The target was a bacterial DUF5615 domain-containing protein, possibly a single domain of it: MKKILLDENLPKQLKRYFSAKFEVTSVPDLGWQSKKNGELLTALDEAGIDYLLTADKNLRYQQNLEKFNVKIIVLLTFDNRLKNLIAKINEIENKIKEANKSDKIIEIDLRRK

The starting design was a 63-residue minibinder: PLSLEEKHEIYEGGWQYARRERKRYIENGGSEAEIEKYAELIRIYARLAFWAAVQINKEEAAQ

Predicted starting complex, target first:
Amino acid sequence: MKKILLDENLPKQLKRYFSAKFEVTSVPDLGWQSKKNGELLTALDEAGIDYLLTADKNLRYQQNLEKFNVKIIVLLTFDNRLKNLIAKINEIENKIKEANKSDKIIEIDLRRK
Amino acid sequence: PLSLEEKHEIYEGGWQYARRERKRYIENGGSEAEIEKYAELIRIYARLAFWAAVQINKEEAAQ
Repeated sequence: MKKILLDENLPKQLKRYFSAKFEVTSVPDLGWQSKKNGELLTALDEAGIDYLLTADKNLRYQQNLEKFNVKIIVLLTFDNRLKNLIAKINEIENKIKEANKSDKIIEIDLRRK
Repeated sequence: PLSLEEKHEIYEGGWQYARRERKRYIENGGSEAEIEKYAELIRIYARLAFWAAVQINKEEAAQ
């Protein structure tokens, strides 16, 4: 079962809308709000988390991403409010399942219709 | 019996403890075996903390 952590810049209530195939929680639920990028990535690997879901486009510029096992899923959206993300949850899940296993950064463009 | 919230706190505490001990052994020239023991405990507690957070979410959704 794949483990997803929702970054702090996404609404944590989104966790309830993922299918039962995923185990989902959020940075605030774990109390990890104070972890900086390298520390967060280390904690993700320690916990065996498969995906970090985030709206932060700048994470792709983090150094040494290839040394971590976690994959970063970047949501490209004009509107990251809960209702908008819920409406696109099936697309998000499908893109995660379709992702190339060799990629560390996976961008999901939700700005299109 | 402990609540899921109490379990989550215990697992977070164990994770922080294991991280501090691993760091202490590294800084004091501990053996590779001692350092790996605490690295494994880090992974165990981190996974348990994640599991507990997920169970708390499931309980909240069922209410």

The site spanned the target's strand residues Lys3, Glu23, Val24 and Thr25, helical residues including Lys15, Asp29, Leu30, Ala43, Glu46 and Ala47, and loop residues including Trp32, Lys35 and Ile49. The binder met it with two helices, the first presenting His8, Trp15 and Arg19, the second a face running from Ile42 to Asn57. All structures and outcomes here were computed, not measured. Every mutation was in the binder, and each round built on the best design so far.

## Round 1: Arg47

The mutation p.Arg47Asn shortened a second-helix arginine that rested on target Ala47, near the like-charged target Lys3. As far as predicted binding went, it was detrimental, and the starting design stayed. Asn47 hydrogen-bonded to Lys3 but lost Ala47, suggesting that the arginine's packing outweighed the cost of its charge.

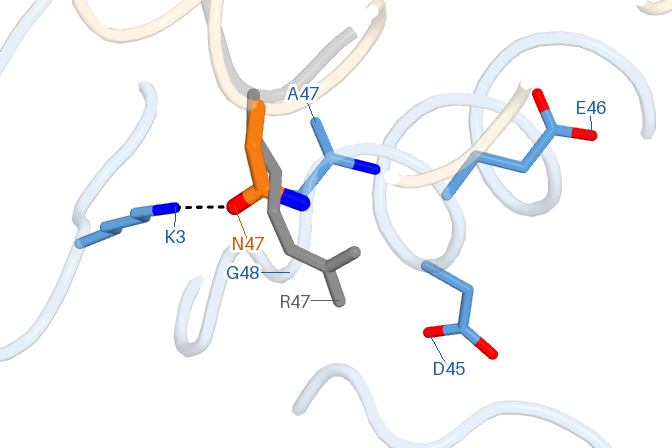
Binder p.Arg47Asn near target Lys3, Glu46 and Ala47, with the old side chain gray, the new one orange and target residues blue. The close-ups each come from a single predicted structure, whose polar contacts are dashed; the discussion ignores those that don't recur across predictions.

## Round 2: Ile42

In the second helix, p.Ile42Ala trimmed a side chain lying against target Glu46. Per the model, it probably enhanced recognition of the target, and it was carried forward. Ala42 only grazed Glu46, while binder Arg43 settled against that glutamate and binder Arg19 lost its salt bridge to it. Removing hydrophobic bulk may have made room for a more suitable neighbour for the acid.

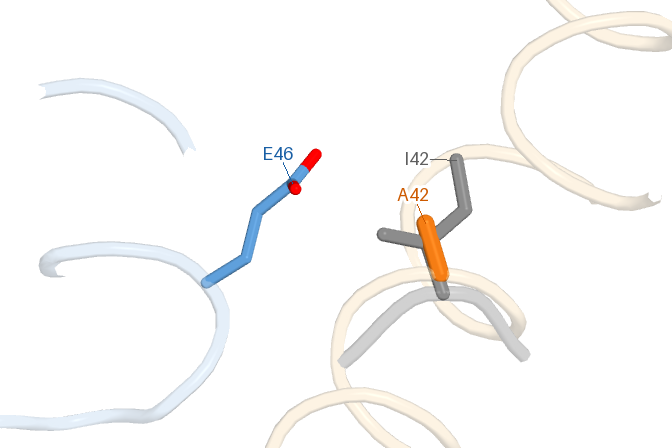
Binder p.Ile42Ala beside target Glu46.

## Round 3: Glu40

The mutation p.Glu40Met replaced a second-helix acid with no lasting target contact. Next to the best design so far, the variant was predicted to bind about equally well, and it was dropped. Met40 also stayed clear. Binder Arg19 regained its salt bridge and binder Arg47 hydrogen-bonded to the backbone of target Glu46, without evident benefit.

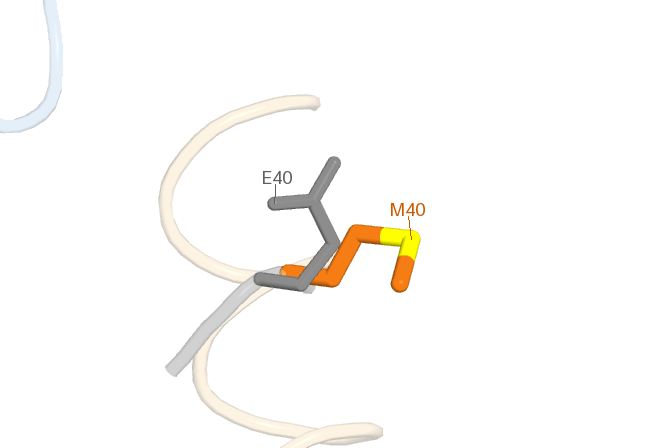
Binder p.Glu40Met, with no target residue close enough to draw.

## Round 4: Ala53

The second helix's Ala53, which touched target Thr25, was lengthened by p.Ala53Arg. The variant was computed to be affinity-preserving and was not kept. Arg53 lay across target Thr25, Asp29 and Leu30 and hydrogen-bonded to the Asp29 backbone, and the Arg19 salt bridge returned. However, binder His8 left Leu30, and binder Glu12 and Asn57 lost hydrogen bonds to target Trp32 and the Val24 backbone, respectively. Gains and losses seemingly cancelled.

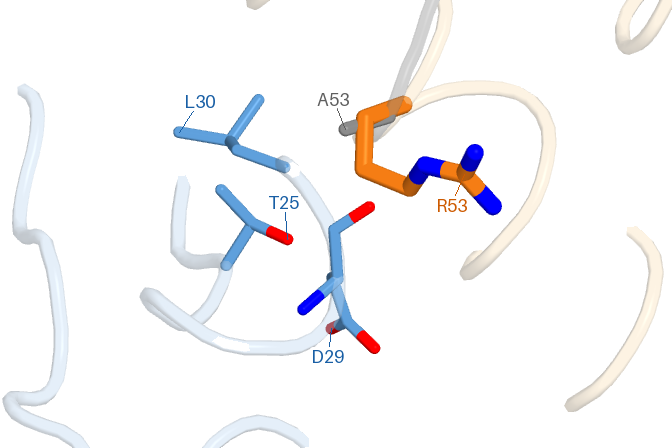
Binder p.Ala53Arg beside target Thr25, Asp29 and Leu30.

## Round 5: Tyr25

The mutation p.Tyr25Leu altered a first-helix residue that did not consistently reach the target. With it, predicted binding held steady, so Tyr25 stayed. Leu25 likewise lay outside the interface, which probably explained the indifference.

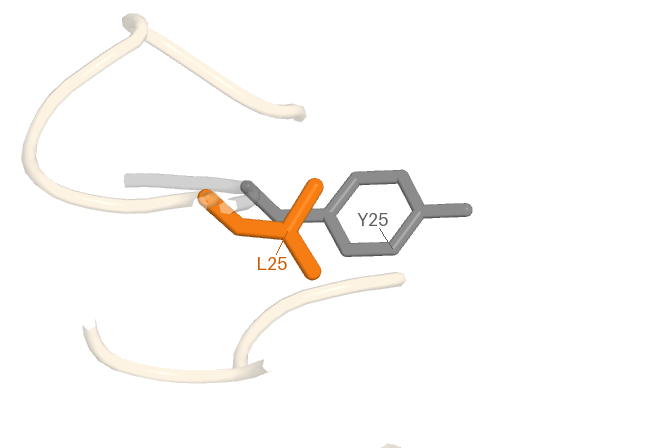
Binder p.Tyr25Leu, with no target residue within drawing distance.

## Round 6: Val54 and Asn57

This round paired p.Val54Asn and p.Asn57Asp in the second helix. Val54 had leaned on target Glu23, while Asn57 had hydrogen-bonded to target Lys15, Thr25 and the Val24 backbone. For predicted binding, the pair was severely detrimental and was discarded. The variant could not be placed reliably. Aspartate lacks asparagine's hydrogen-bond donor, and position 54 lost a nonpolar surface, so either change could have been responsible.

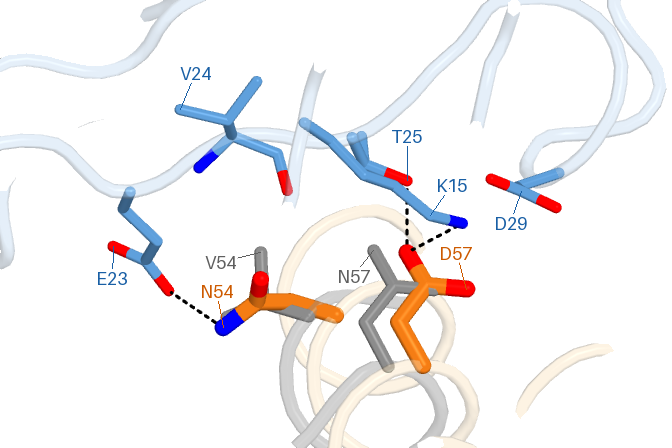
Binder p.Val54Asn and p.Asn57Asp near target Lys15, Glu23, Val24 and Thr25.

## Round 7: Glu34

With p.Glu34Leu, a second-helix acid lying away from the target became hydrophobic. Per the model, recognition was probably left intact, and the mutation was not adopted. Leu34 found no stable partner on the target either, so its chemistry presumably mattered little.

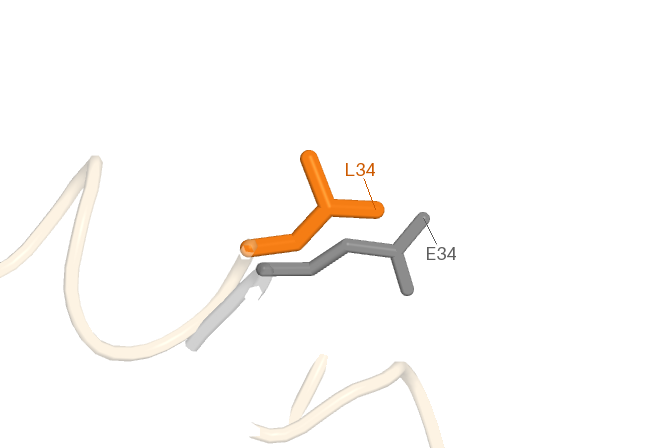
Binder p.Glu34Leu, with no target residue near enough to show.

## Round 8: Phe50

The mutation p.Phe50Tyr added a hydroxyl to a second-helix ring nestled among target Lys3, Glu23, Thr25 and Ile49. Against the best design so far, the variant was predicted to bind worse, and Phe50 stayed. Tyr50 kept those neighbours, reached target Leu30 and hydrogen-bonded to Glu23. Yet binder Ala53 left Thr25, and binder Asn57 lost its bonds to Thr25 and Val24. Accommodating the hydroxyl may have shifted the helix.

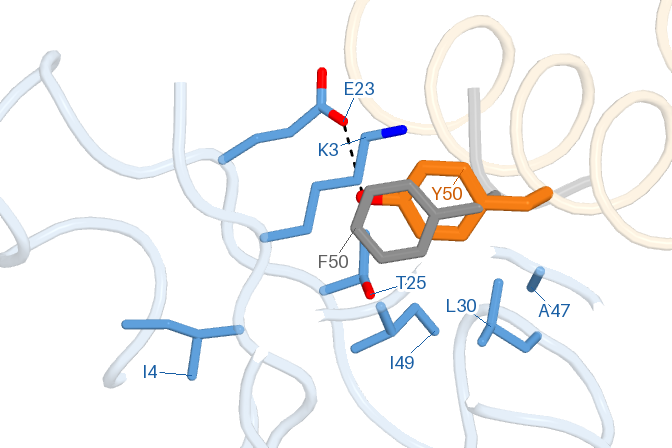
Binder p.Phe50Tyr among target Lys3, Glu23, Thr25, Leu30 and Ile49.

## Round 9: Gln16 and Ala46

Here p.Gln16Arg accompanied p.Ala46His. Gln16, in the first helix, had brushed target Lys35, while Ala46, in the second, had sat against target Glu46 and Ala47. The variant was computed to be strongly affinity-lowering and was set aside. No trustworthy binding arrangement emerged. Histidine may have overfilled a tight space, or arginine may have repelled Lys35, but the two effects were not separated.

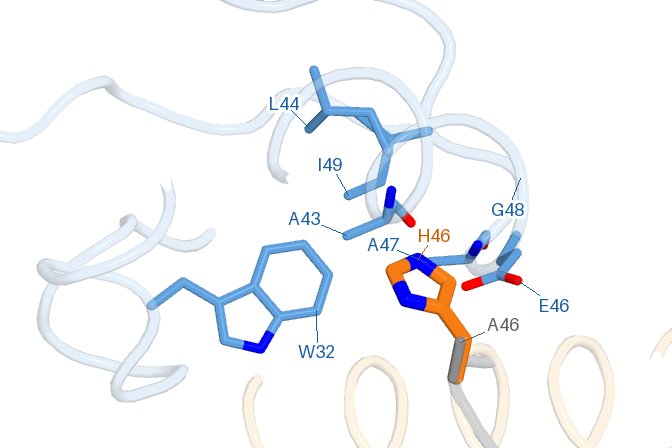
Binder p.Ala46His laid onto the earlier design's pose, near target Ala43, Glu46 and Ala47.

## Round 10: Glu12 and Ala46

The mutations were p.Glu12Ile, at a first-helix residue hydrogen-bonded to target Trp32, and p.Ala46Thr, again facing target Glu46 and Ala47. With both, predicted binding weakened, and neither was kept. Ile12 exchanged its predecessor's bond for contact with target Leu30, while Thr46 retained the alanine's neighbours. Some contacts formed elsewhere, but binder His8 no longer rested on Leu30, Trp15 left target Ala43, and Asn57 lost its bond to target Lys15. Either branched side chain might have disturbed the fit.

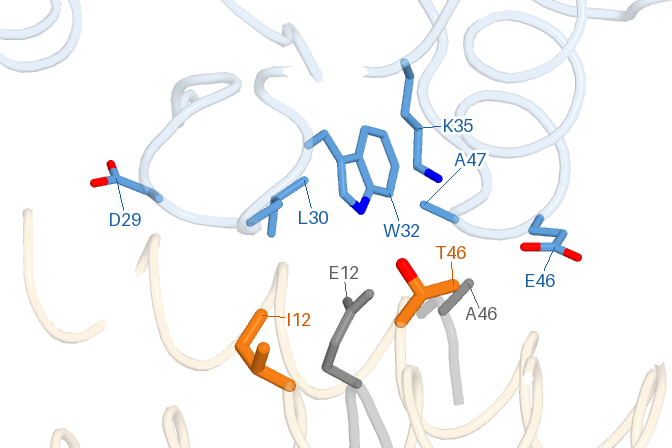
Binder p.Glu12Ile and p.Ala46Thr near target Leu30, Trp32, Glu46 and Ala47.

## Round 11: Arg43 and Ala53

In the second helix, p.Arg43Lys changed a residue resting on target Glu46, and p.Ala53Leu enlarged one touching target Thr25. As far as modelled binding went, the combination was highly detrimental and was dropped. Lys43 scarcely reached Glu46, and Leu53 traded Thr25 for target Leu30. The Arg19 salt bridge returned, but binder His8, Glu12 and Trp15 lost contacts with target Leu30, Trp32 and Lys35, respectively. Arginine had been tolerated at position 53, so size alone seemed an unlikely explanation.

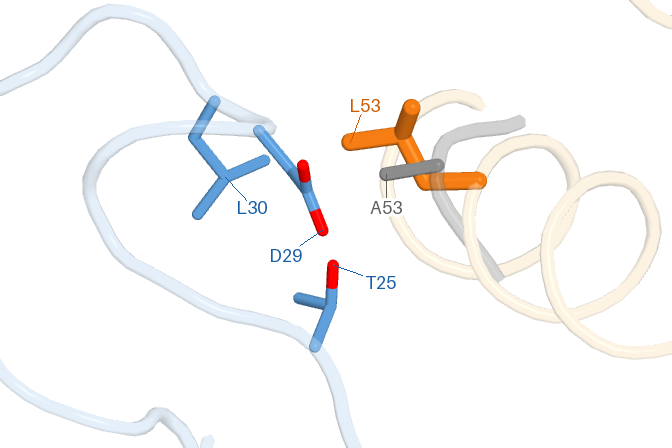
Binder p.Ala53Leu beside target Thr25, Asp29 and Leu30.

## Round 12: Ala42

The mutation p.Ala42His put a ring where alanine had skimmed target Glu46. Per the model, it probably impaired recognition greatly, and Ala42 stayed. The complex could not be modelled with confidence. Since alanine had also outperformed isoleucine, this position appeared to have little room for bulk.

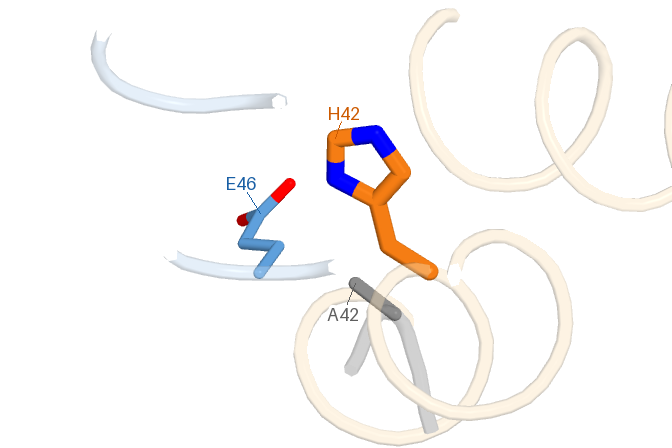
Binder p.Ala42His beside target Glu46.

## Round 13: Arg43 and Ala53

This time p.Arg43Val joined p.Ala53Leu, at the positions touching target Glu46 and Thr25, respectively. Next to the best design so far, the variant was predicted to bind far worse, and it was discarded. Its position on the target was uncertain. Like round 11, it both removed Arg43 and introduced Leu53, so the loss could have come from valine's short reach, leucine's branched shape, or both.

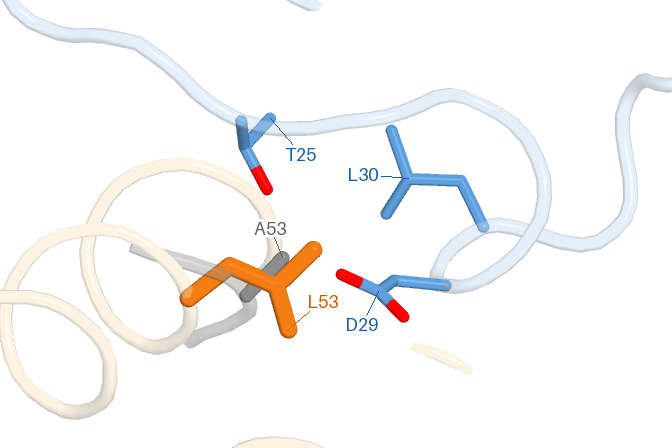
Binder p.Ala53Leu near target Thr25, Asp29 and Leu30.

## Round 14: His8 and Ala53

The mutation p.His8Phe changed the first-helix ring lying on target Leu30, while p.Ala53Arg again extended the residue over target Thr25. The variant was computed to be affinity-enhancing, and both mutations were carried forward. Arg53 made its round 4 contacts, the Arg19 salt bridge returned, and the Glu12 bond was again lost. This time, however, position 8 stayed on Leu30 and binder Asn57 kept its bond to target Val24. Since Arg53 alone had been neutral, the more hydrophobic Phe8 plausibly made the difference, though it was never tried without Arg53.

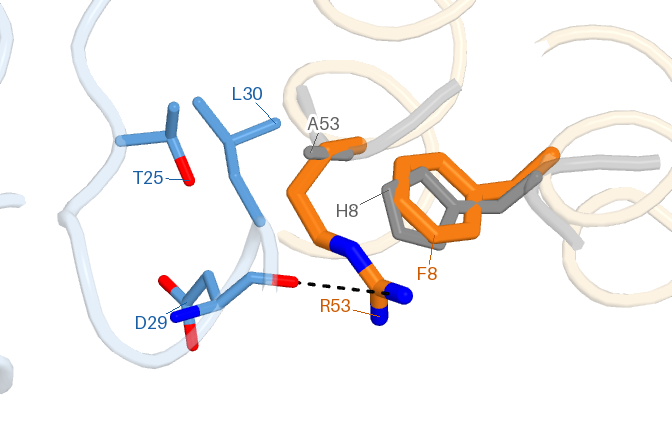
Binder p.His8Phe and p.Ala53Arg near target Thr25, Asp29 and Leu30.

## Round 15: Trp15

The mutation p.Trp15Tyr shrank a first-helix ring that touched target Trp32, Lys35 and Ala43 and hydrogen-bonded to target Glu46. With it, predicted binding held steady, and Trp15 was retained. Tyr15 gave up Lys35 and Ala43 but kept Trp32, and it both leaned on and hydrogen-bonded to Glu46. An aromatic hydrogen-bond donor apparently sufficed.

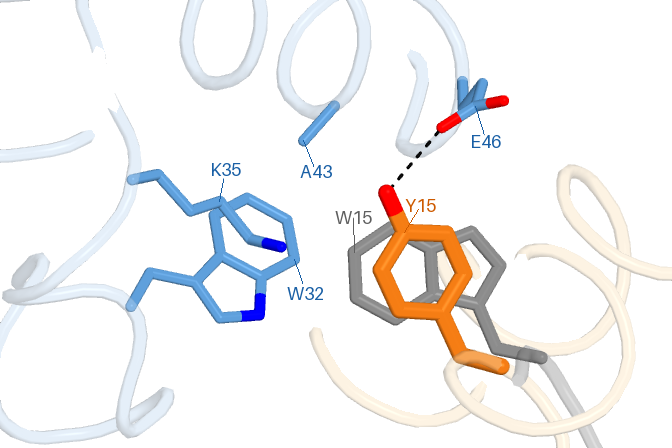
Binder p.Trp15Tyr among target Trp32, Lys35, Ala43 and Glu46.

## Round 16: Trp15 and Gln55

Here p.Trp15Tyr, at the ring between target Trp32 and Glu46, was combined with p.Gln55Arg, at a second-helix residue without persistent target contact. For predicted binding, the pair was neutral and was not adopted. Tyr15 behaved as before, and Arg55 stayed out of the interface. Binder Glu12 regained its bond to Trp32, which seemed to add little.

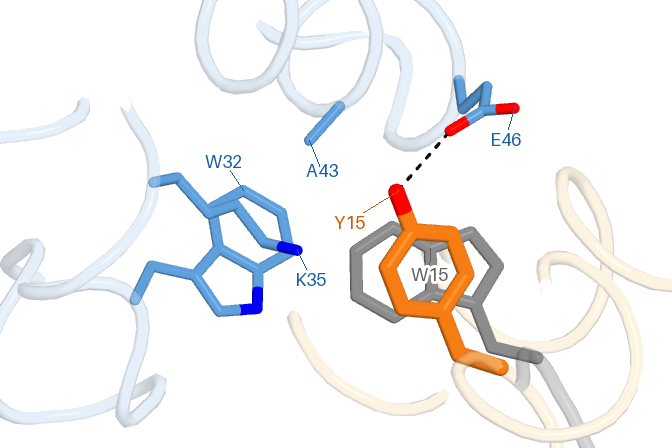
Binder p.Trp15Tyr near target Trp32, Lys35, Ala43 and Glu46.

## What the predictions favored

The best design overall came from round 14. It carried p.His8Phe, p.Ile42Ala and p.Ala53Arg, had a confidently modelled interface, and was predicted to bind far better than the starting design.

Its sequence was: PLSLEEKFEIYEGGWQYARRERKRYIENGGSEAEIEKYAELARIYARLAFWARVQINKEEAAQ

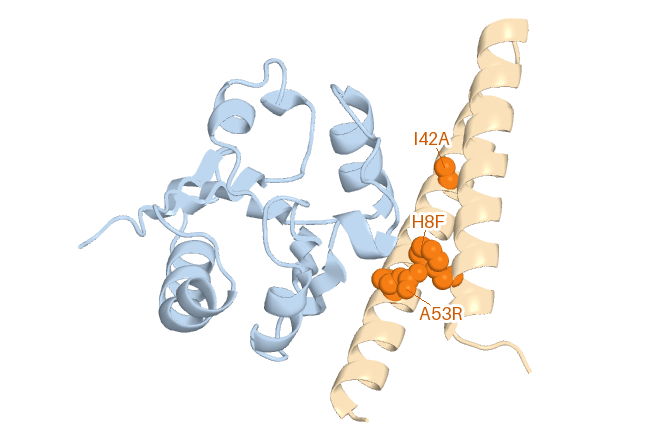
The final complex, with the target pale blue, the binder pale orange and the side chains differing from the start as orange spheres.

Around target Glu46, the predictions favored a small residue at binder position 42 and an aromatic donor at 15, either tryptophan or tyrosine, that also covered target Trp32. Binder Arg19 and Arg43 attended the same glutamate, although the Arg19 salt bridge came and went without tracking the outcomes. Arg47 was preferred to asparagine against target Ala47.

Across target Leu30 and the strands, they favored binder Phe8 together with Arg53, and an unsubstituted phenylalanine ring at 50. Binder Ala46, Arg43, Val54 and Asn57 looked worth preserving, respectively for close fit, reach, nonpolar contact and hydrogen bonding, though each was changed only in pairs.

The predictions argued against bulk at binder position 42, tyrosine at 50 and, less certainly, larger residues at 46 or leucine at 53. Mutations away from the interface, at 25, 34, 40 and 55, offered no computed gain, and a new hydrogen bond was no guarantee of improvement when existing contacts were lost with it.